Nanobody recognition of ribosomal protein bS20

A helical surface rich in arginine and lysine, interspersed with acidic and nonpolar side chains, poses a problem of balance. A binder must accommodate both kinds of charge and cover nonpolar surface without stranding polar groups away from water. The surface here belonged to small ribosomal subunit protein bS20 from Candidatus Uhrbacteria, and the binder was a nanobody (VHH). All structures and binding outcomes were computed, with no affinity measurements behind them.

Target sequence: MPNLKNAKKALKQSVARASRNKIVEANIDSMRRQFRKLLEAGKHEDASKLVRDLGKTLDKAVTKNVLKLNTAARIKSRTAIRLAKSMVK

Starting nanobody: QVQLVESGGGLVQAGGSLRLSCAASGIIIDDYYLAWYRQDPGKQRALVARIKLTGTTDYDDSVKGRFTISRDNAKNTVHLQMNSLKPEDTAVYYCNADESFVGEDYWGQGTQVTVSS

Backbone model:
């Protein structure tokens, strides 16, 4: 049975990557929900602090190869634009 | 202009399989939570499956182990592989793309899935 050990090793590595992705996704998803709540509540200073923390979290996700650089950049840009738009009146 | 176009629906016998596809234009799906919903007439759309930014997934309990959501960011498409279909899976299936932070979401026009006993 050639490659059975390689197949088991590949499966173990795939499961480990999925676990790391899940932890990163849970953090991003929590920040996503919190950002939406802060904007709905009009808490713009709290939302601004969260945007900075989100930027750090997204940059770490890129370093870990969990997200691509351009995806992180677009999310940061759209989030900053959404915050700025909410502050106008 | 953003469009989501579903395909792959149809009539199938119980125990059969279908693969739904959703082609997106006007957005880059990489940035979106992608989902399939289904709806019976007169009822609200119910979540079937969701795939998030990093590839983590959520499934309704009634489809877990039978359905698989996947995304193909290079082709800007999302798929729902539907196996071991049951008559209760009969519904209109909708593709949904939810922008992860700004709260904008988009919907397809739906594709009918009919599972005969």
């Amino acid at each position: 049975m050639p490659n059975l050990k390689n197949a088991k090793k590949a499966l173990k590595q795939s499961v480990a990557r999925a676990s790391r992705n899940k932890i990163v996704e849970a953090n991003i998803d929590s920040m996503r929900r919190q950002f939406r709540k802060l904007l709905e509540a009009g808490k713009h200073e709290d939302a601004s602090k969260l945007v900075r923390d989100l930027g750090k979290t997204l940059d770490k996700a890129v370093t870990k190869n969990v997200l691509k650089l351009n995806t992180a950049a677009r999310i940061k840009s759209r989030t900053a634009i959404r915050l700025a738009k909410s502050m106008v009146k | 202009q953003v469009q989501l176009v579903e395909s792959g629906g149809g009539l199938v016998q119980a125990g059969g399989s279908l693969r739904l596809s959703c082609a997106a234009s006007g957005i880059i799906i990489d940035d979106y939570y992608l989902a399939w919903y289904r709806q019976d007439p007169g009822k609200q759309r119910a979540l079937v499956a969701r795939i998030k930014l990093t590839g983590t997934t959520d499934y309704d309990d009634s489809v877990k182990g039978r359905f698989t959501i996947s995304r193909d960011n290079a082709k800007n498409t999302v798929h729902l592989q539907m196996n071991s279909l049951k008559p209760e899976d009969t519904a209109v299936y909708y593709c949904n793309a939810d922008e992860s932070f700004v709260g904008e979401d988009y919907w397809g026009q739906g594709t009918q899935v009919t599972v005969s006993s």

Residues are numbered sequentially along each chain, not by an antibody scheme. In the starting model, the nanobody's CDR1 lay against target R74, R78 and D29, its CDR2 around target E25, and its CDR3 among target R32, R36, R78 and several nonpolar residues. Each step made one or two swaps in the working design, the best nanobody up to that point.

Step 1. G55A in CDR2 and F101P in CDR3 were evaluated together, and the predicted effect on binding was unfavorable. Position 55 only grazed target E25 with either residue. F101 had rested against target I28, R32, L54 and I75, whereas the shorter proline kept only R32 and L54. Lost nonpolar contact was a plausible cause, though the swaps were not separated, and neither was kept.

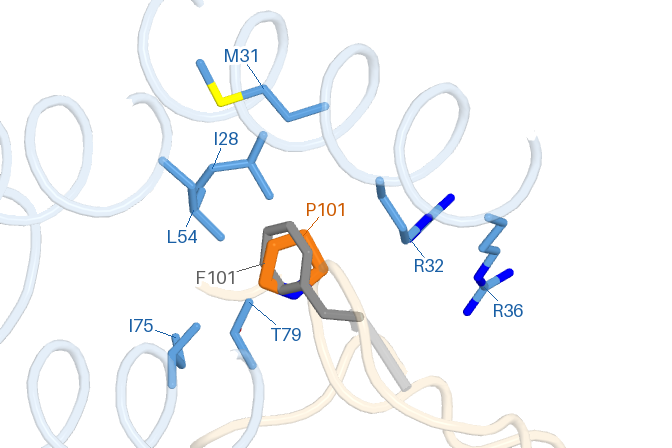
F101P with target I28, M31, R32, L54 and I75, showing the old side chain in gray, the new in orange and target residues in blue. The close-ups each come from a single predicted structure, whose polar contacts are dashed; the discussion ignores those that don't recur across predictions.

Step 2. Introducing I28T in CDR1 and E99L in CDR3 lowered predicted binding. The binder's I28 had leaned on target R74, and its E99 had formed a salt bridge with target R78, which leucine cannot do. The variant could not be placed reliably on the target, so its contacts were unknown, and it was dropped.

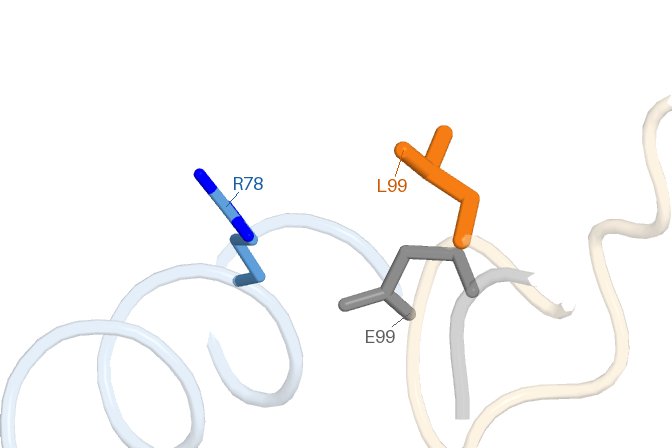
E99L beside target R78.

Step 3. Given S100A in CDR3, predicted binding rose. The backbone hydrogen bond at this position moved from target R32 to R36, and the neighboring F101 gained contact with target T79, although binder D31 and T54 lost some contacts. Serine's hydroxyl had shown no bond to the target, and replacing it may have let the loop settle more closely. S100A entered the working design.

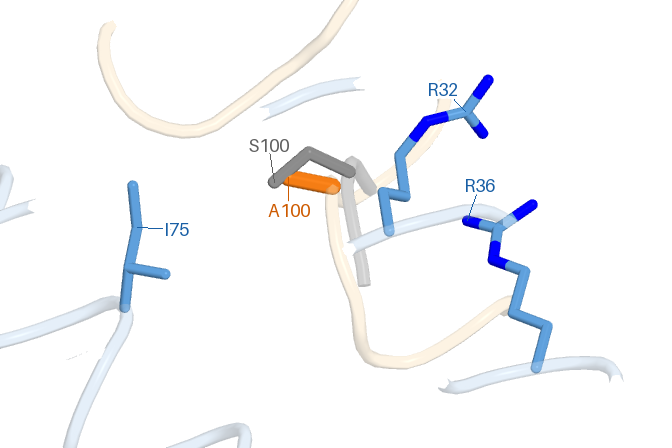
S100A among target R32, R36 and I75.

Step 4. With F101W included, the binder was predicted to fall far short of the working design. F101 now occupied a pocket formed by target I28, M31, R32, F35, L54, I75 and T79. Tryptophan, although larger, lost F35 and T79, suggesting that its fused rings suited the shape less well. Phenylalanine stayed.

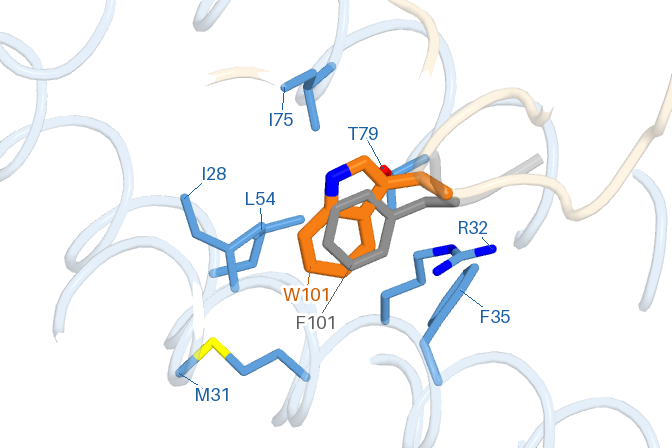
F101W with target I28, M31, R32, F35, L54, I75 and T79.

Step 5. F101L was assessed alone, and the computed verdict was strongly unfavorable. Leucine touched target I28, R32 and I75 but missed M31, F35, L54 and T79. Being nonpolar was apparently not enough, since a short, branched side chain could not span the pocket as the flat ring had. The swap was discarded.

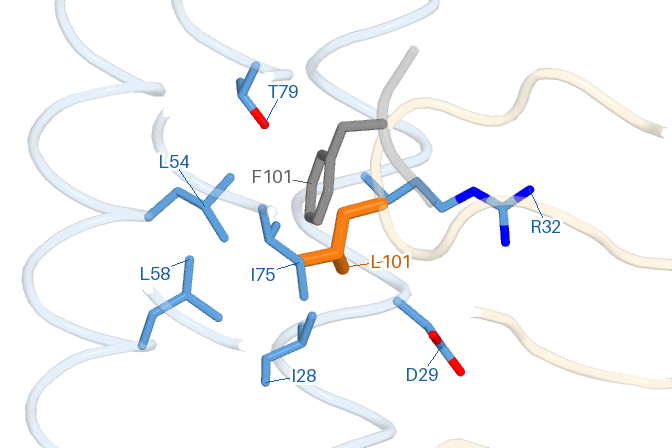
F101L with target I28, R32, L54, I75 and T79.

Step 6. Introducing Y32K in CDR1 along with F101L reduced predicted binding. Binder Y32 had made no lasting contact, and lysine brought a positive charge close to target R78. Leucine retained only target R32 and T79 from the pocket. Neither swap was kept, and the contacts did not explain why the loss was milder than with F101L alone.

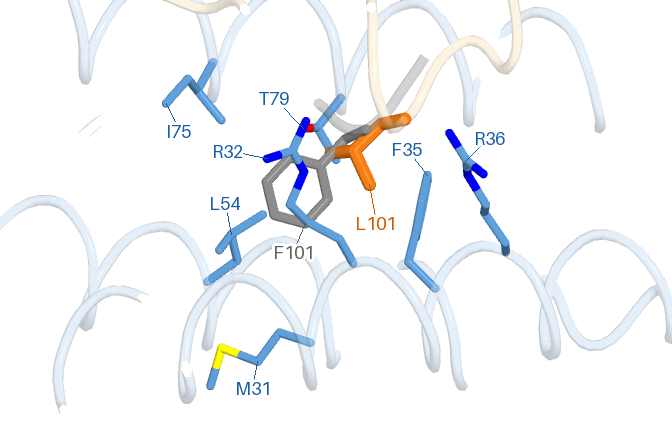
F101L, made alongside Y32K, with target M31, R32, F35, L54, I75 and T79.

Step 7. Given L53I in CDR2 and F101L, predicted binding dropped sharply. L53 had bonded to target E25 through its backbone, and F101 had filled the pocket, but the variant gave no trustworthy complex for comparison. F101L had caused a large loss by itself, so little could be inferred about isoleucine. Both swaps were set aside.

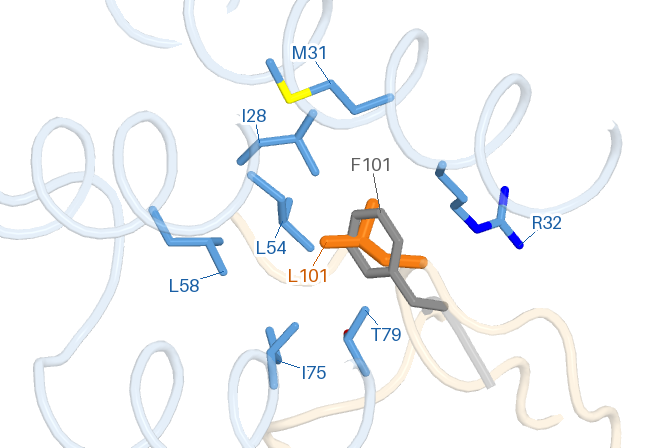
F101L, made alongside L53I, with target I28, M31, R32, L54 and I75.

Step 8. Carrying K52S in CDR2, the binder was expected to trail the working design by a wide margin. K52 had lain against target E25 and formed a salt bridge with target D29. Serine lacks both the reach and the charge for that role, a likely explanation, although its placement was too uncertain to inspect. Lysine was retained.

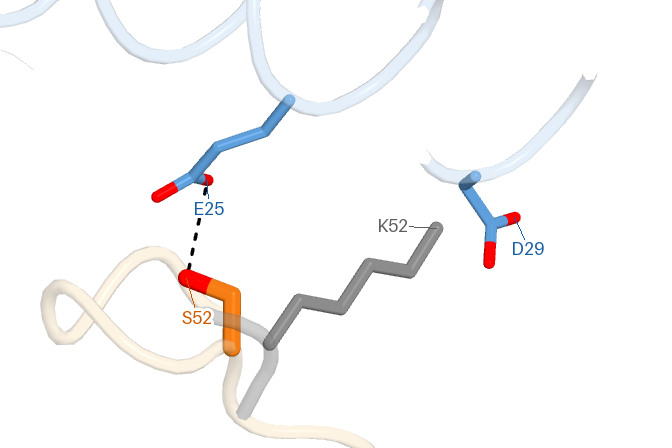
K52S beside target E25 and D29.

Step 9. K52S was evaluated with E99D in CDR3, and the prediction was strongly unfavorable. E99 had paired with target R78 and bonded through its backbone to target R36. Aspartate keeps the charge on a shorter arm, but no dependable model showed whether it reached. K52S alone could have accounted for the loss, and the pair was dropped.

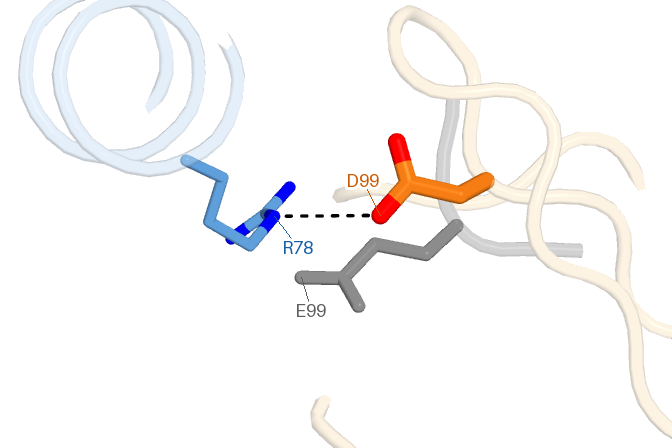
E99D, made alongside K52S, beside target R78.

Step 10. Introducing D30W in CDR1 and D98A in CDR3 weakened predicted binding. D30 had only brushed target T71 and R74, and tryptophan found a contact with target K68. Alanine, however, gave up D98's salt bridges to target R32 and R36, and the bridge from binder E99 to target R78 also vanished. The lost charge pairs probably outweighed the new packing, and neither swap was kept.

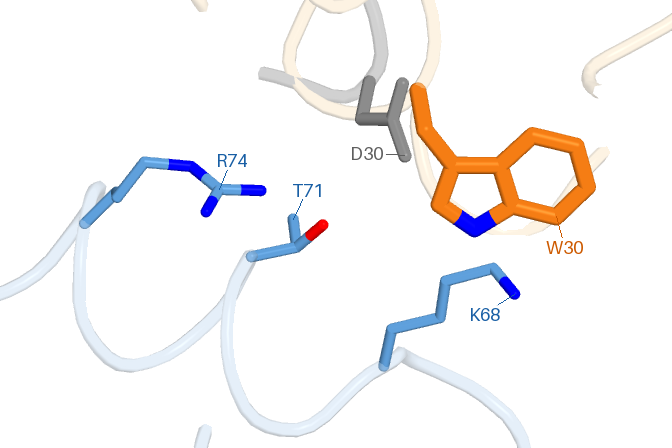
D30W near target K68, T71 and R74.

Step 11. Given T54V in CDR2 and V102T in CDR3, predicted binding increased. Valine at 54 gave up threonine's side-chain hydrogen bond to target E25 but kept the backbone bond, packing against target N21 as well as E25, V66 and L67. Binder G55 and T56 gained hydrogen bonds to E25, perhaps compensating for the missing hydroxyl. Threonine at 102 preserved the contact with target R78 and the backbone bond to R82, and added packing against R82. Both swaps joined the working design, with the credit undivided.

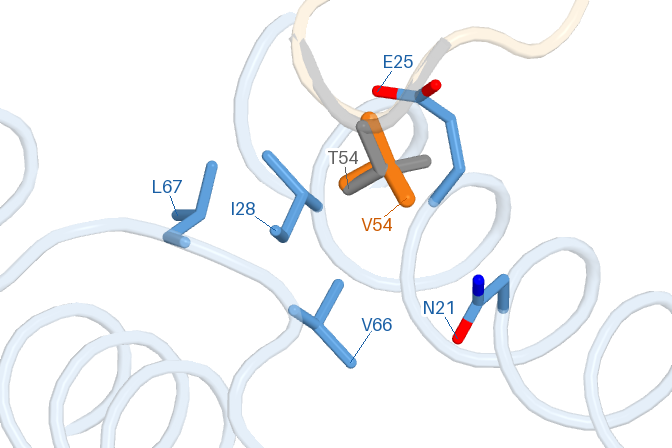
T54V among target N21, E25, I28, V66 and L67.

Step 12. With F101L in this updated background, the binder was predicted to lag far behind the working design. Leucine reached target R32, L54, I75 and T79 and made a backbone bond to R36, but lost I28, M31 and F35. It again appeared to cover only part of the pocket, and phenylalanine remained.

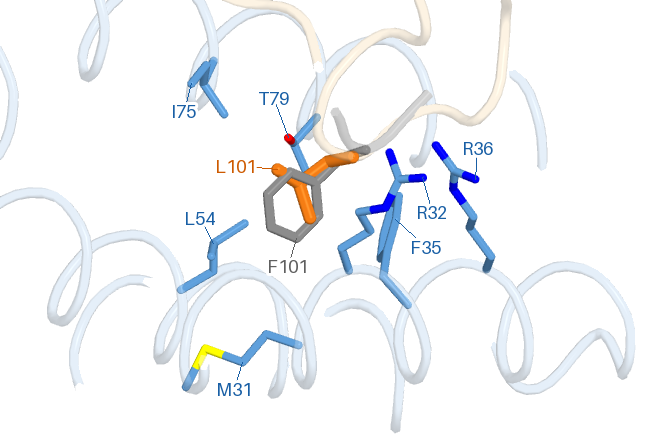
F101L with target M31, R32, F35, R36, L54, I75 and T79.

Step 13. K52S was reassessed, and the computed effect on binding was strongly unfavorable. Serine hydrogen-bonded to target E25, but the salt bridge to target D29 was gone, as were binder Y33's contacts with D29. Binder R50 also came close to the like-charged target R32. Lysine, which was kept, seemed to organize its neighbors as well as supply a charge.

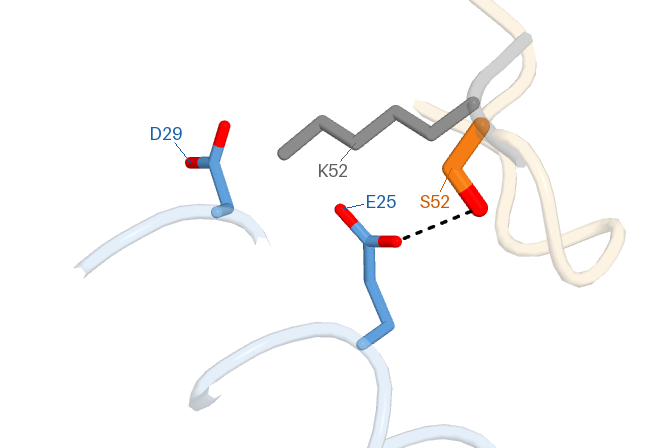
K52S with target E25 and D29.

Step 14. Introducing K52S together with L53I greatly lowered predicted binding. Serine still touched target E25, but neither it nor binder Y33 engaged target D29. Isoleucine packed against target L67, while positions 53 and 54 lost their backbone bonds to E25. New hydrogen bonds from CDR2 to target N21 evidently did not compensate, and both swaps were discarded.

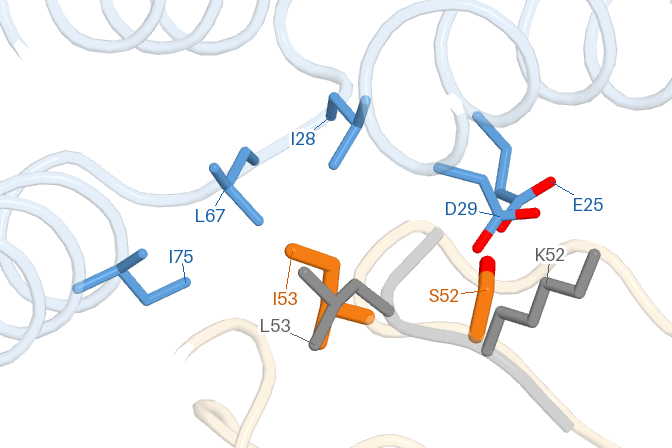
K52S and L53I with target E25, I28, D29, L67 and I75.

Step 15. Given Y33K in CDR1 and T102N in CDR3, predicted binding fell. Y33 had hydrogen-bonded to target D29 and packed against D29 and R32. Lysine made a salt bridge to D29 but put its charge near R32, a possible source of repulsion. Asparagine stayed against target R78 and R82, trading the backbone bond to R82 for a hydrogen bond to T79. Binder G55 and T56 also lost their bonds to target E25, and the pair was not adopted.

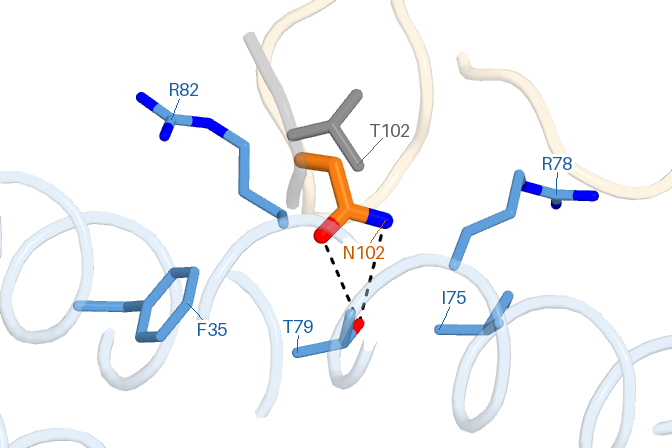
T102N, made alongside Y33K, with target F35, I75, R78, T79 and R82.

Step 16. With D31E and Y33W in CDR1, the binder was expected to perform far below the working design. Glutamate preserved D31's salt bridges to target R74 and R78 and added packing against I75 and R78. Tryptophan still lay against target D29 and R32 but lacked tyrosine's hydrogen bond to D29. That bond may have mattered, though the contacts hardly explained so large a loss. Neither swap was retained.

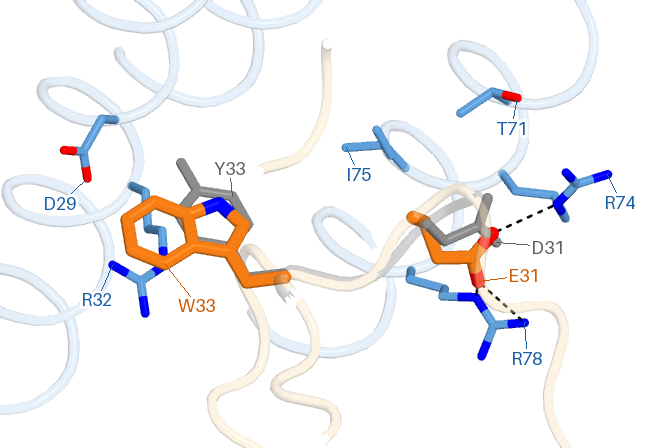
D31E and Y33W with target D29, R32, R74, I75 and R78.

Step 17. D30V in CDR1 was evaluated, and the predicted effect on binding was about neutral. D30 had rested on target T71, while valine only skimmed T71 and R74. The position appeared peripheral, with little need for its charge, and the working design was left unchanged.

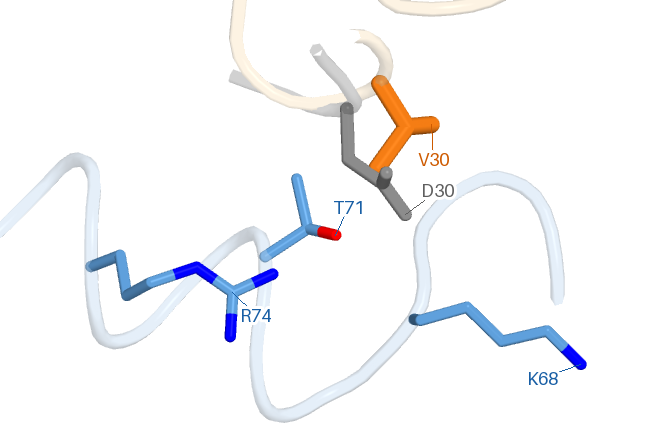
D30V near target K68, T71 and R74.

Step 18. Introducing D98Q and F101N in CDR3 cut predicted binding severely. Neutral glutamine lost the salt bridges to target R32 and R36. Asparagine hydrogen-bonded to target R32 and T79, and through its backbone to R82, but abandoned the ring's nonpolar contacts. These polar bonds seemed a poor exchange for charge pairing and a filled pocket, and both swaps were dropped.

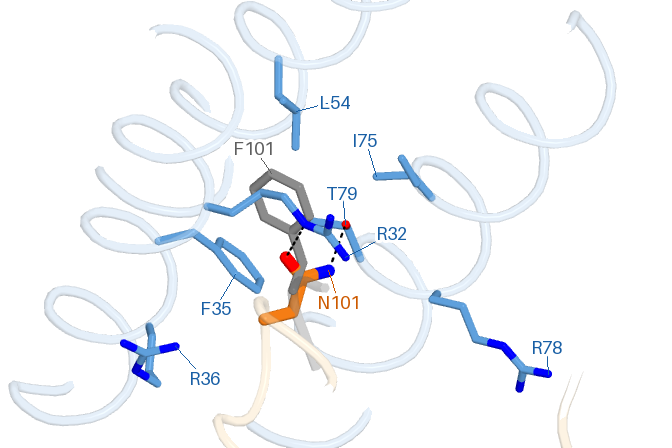
F101N, made alongside D98Q, with target R32, F35, L54, I75 and T79.

Step 19. Given V54N in CDR2 and F101L, predicted binding declined steeply. Binder V54 had nestled against target N21, E25, V66 and L67, and F101 had filled the pocket. No reliable arrangement emerged for the variant, which was discarded. Since F101L alone was so costly, asparagine's contribution remained unknown.

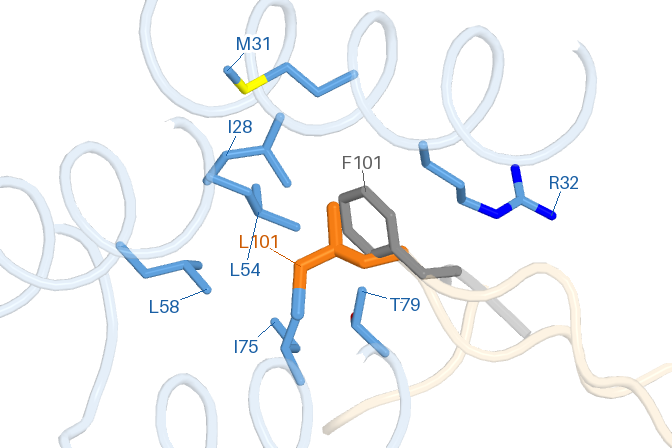
F101L, made alongside V54N, with target I28, M31, R32, L54 and I75.

The best design overall came from step 11 and carried S100A, T54V and V102T. It was predicted to bind far better than the starting nanobody, and its interface was modelled with confidence.

Final nanobody: QVQLVESGGGLVQAGGSLRLSCAASGIIIDDYYLAWYRQDPGKQRALVARIKLVGTTDYDDSVKGRFTISRDNAKNTVHLQMNSLKPEDTAVYYCNADEAFTGEDYWGQGTQVTVSS

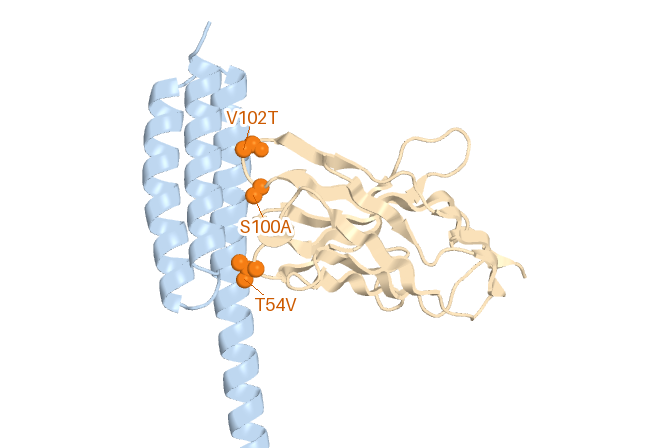
The whole final complex, with the target in pale blue, the binder in pale orange and side chains that differ from the start as orange spheres.

For this target, the predictions favored two anchors above all: phenylalanine at binder position 101, spanning the pocket lined by target I28, M31, F35, L54 and I75, and lysine at 52, paired with target D29. Around them, the best model used acidic residues at binder positions 31, 98 and 99 to meet target R74, R78, R32 and R36, and tyrosine at 33 to bond to target D29, though these were only ever changed in combination. Alanine was preferred to serine at 100, and valine at 54 with threonine at 102 was favored as a pair, with CDR2 hydrogen bonds gathered around target E25. Position 30 tolerated valine. The predictions argued against smaller or bulkier residues at 101 and serine at 52 and, less directly, against removing the CDR3 acids or placing lysine beside the target's arginines.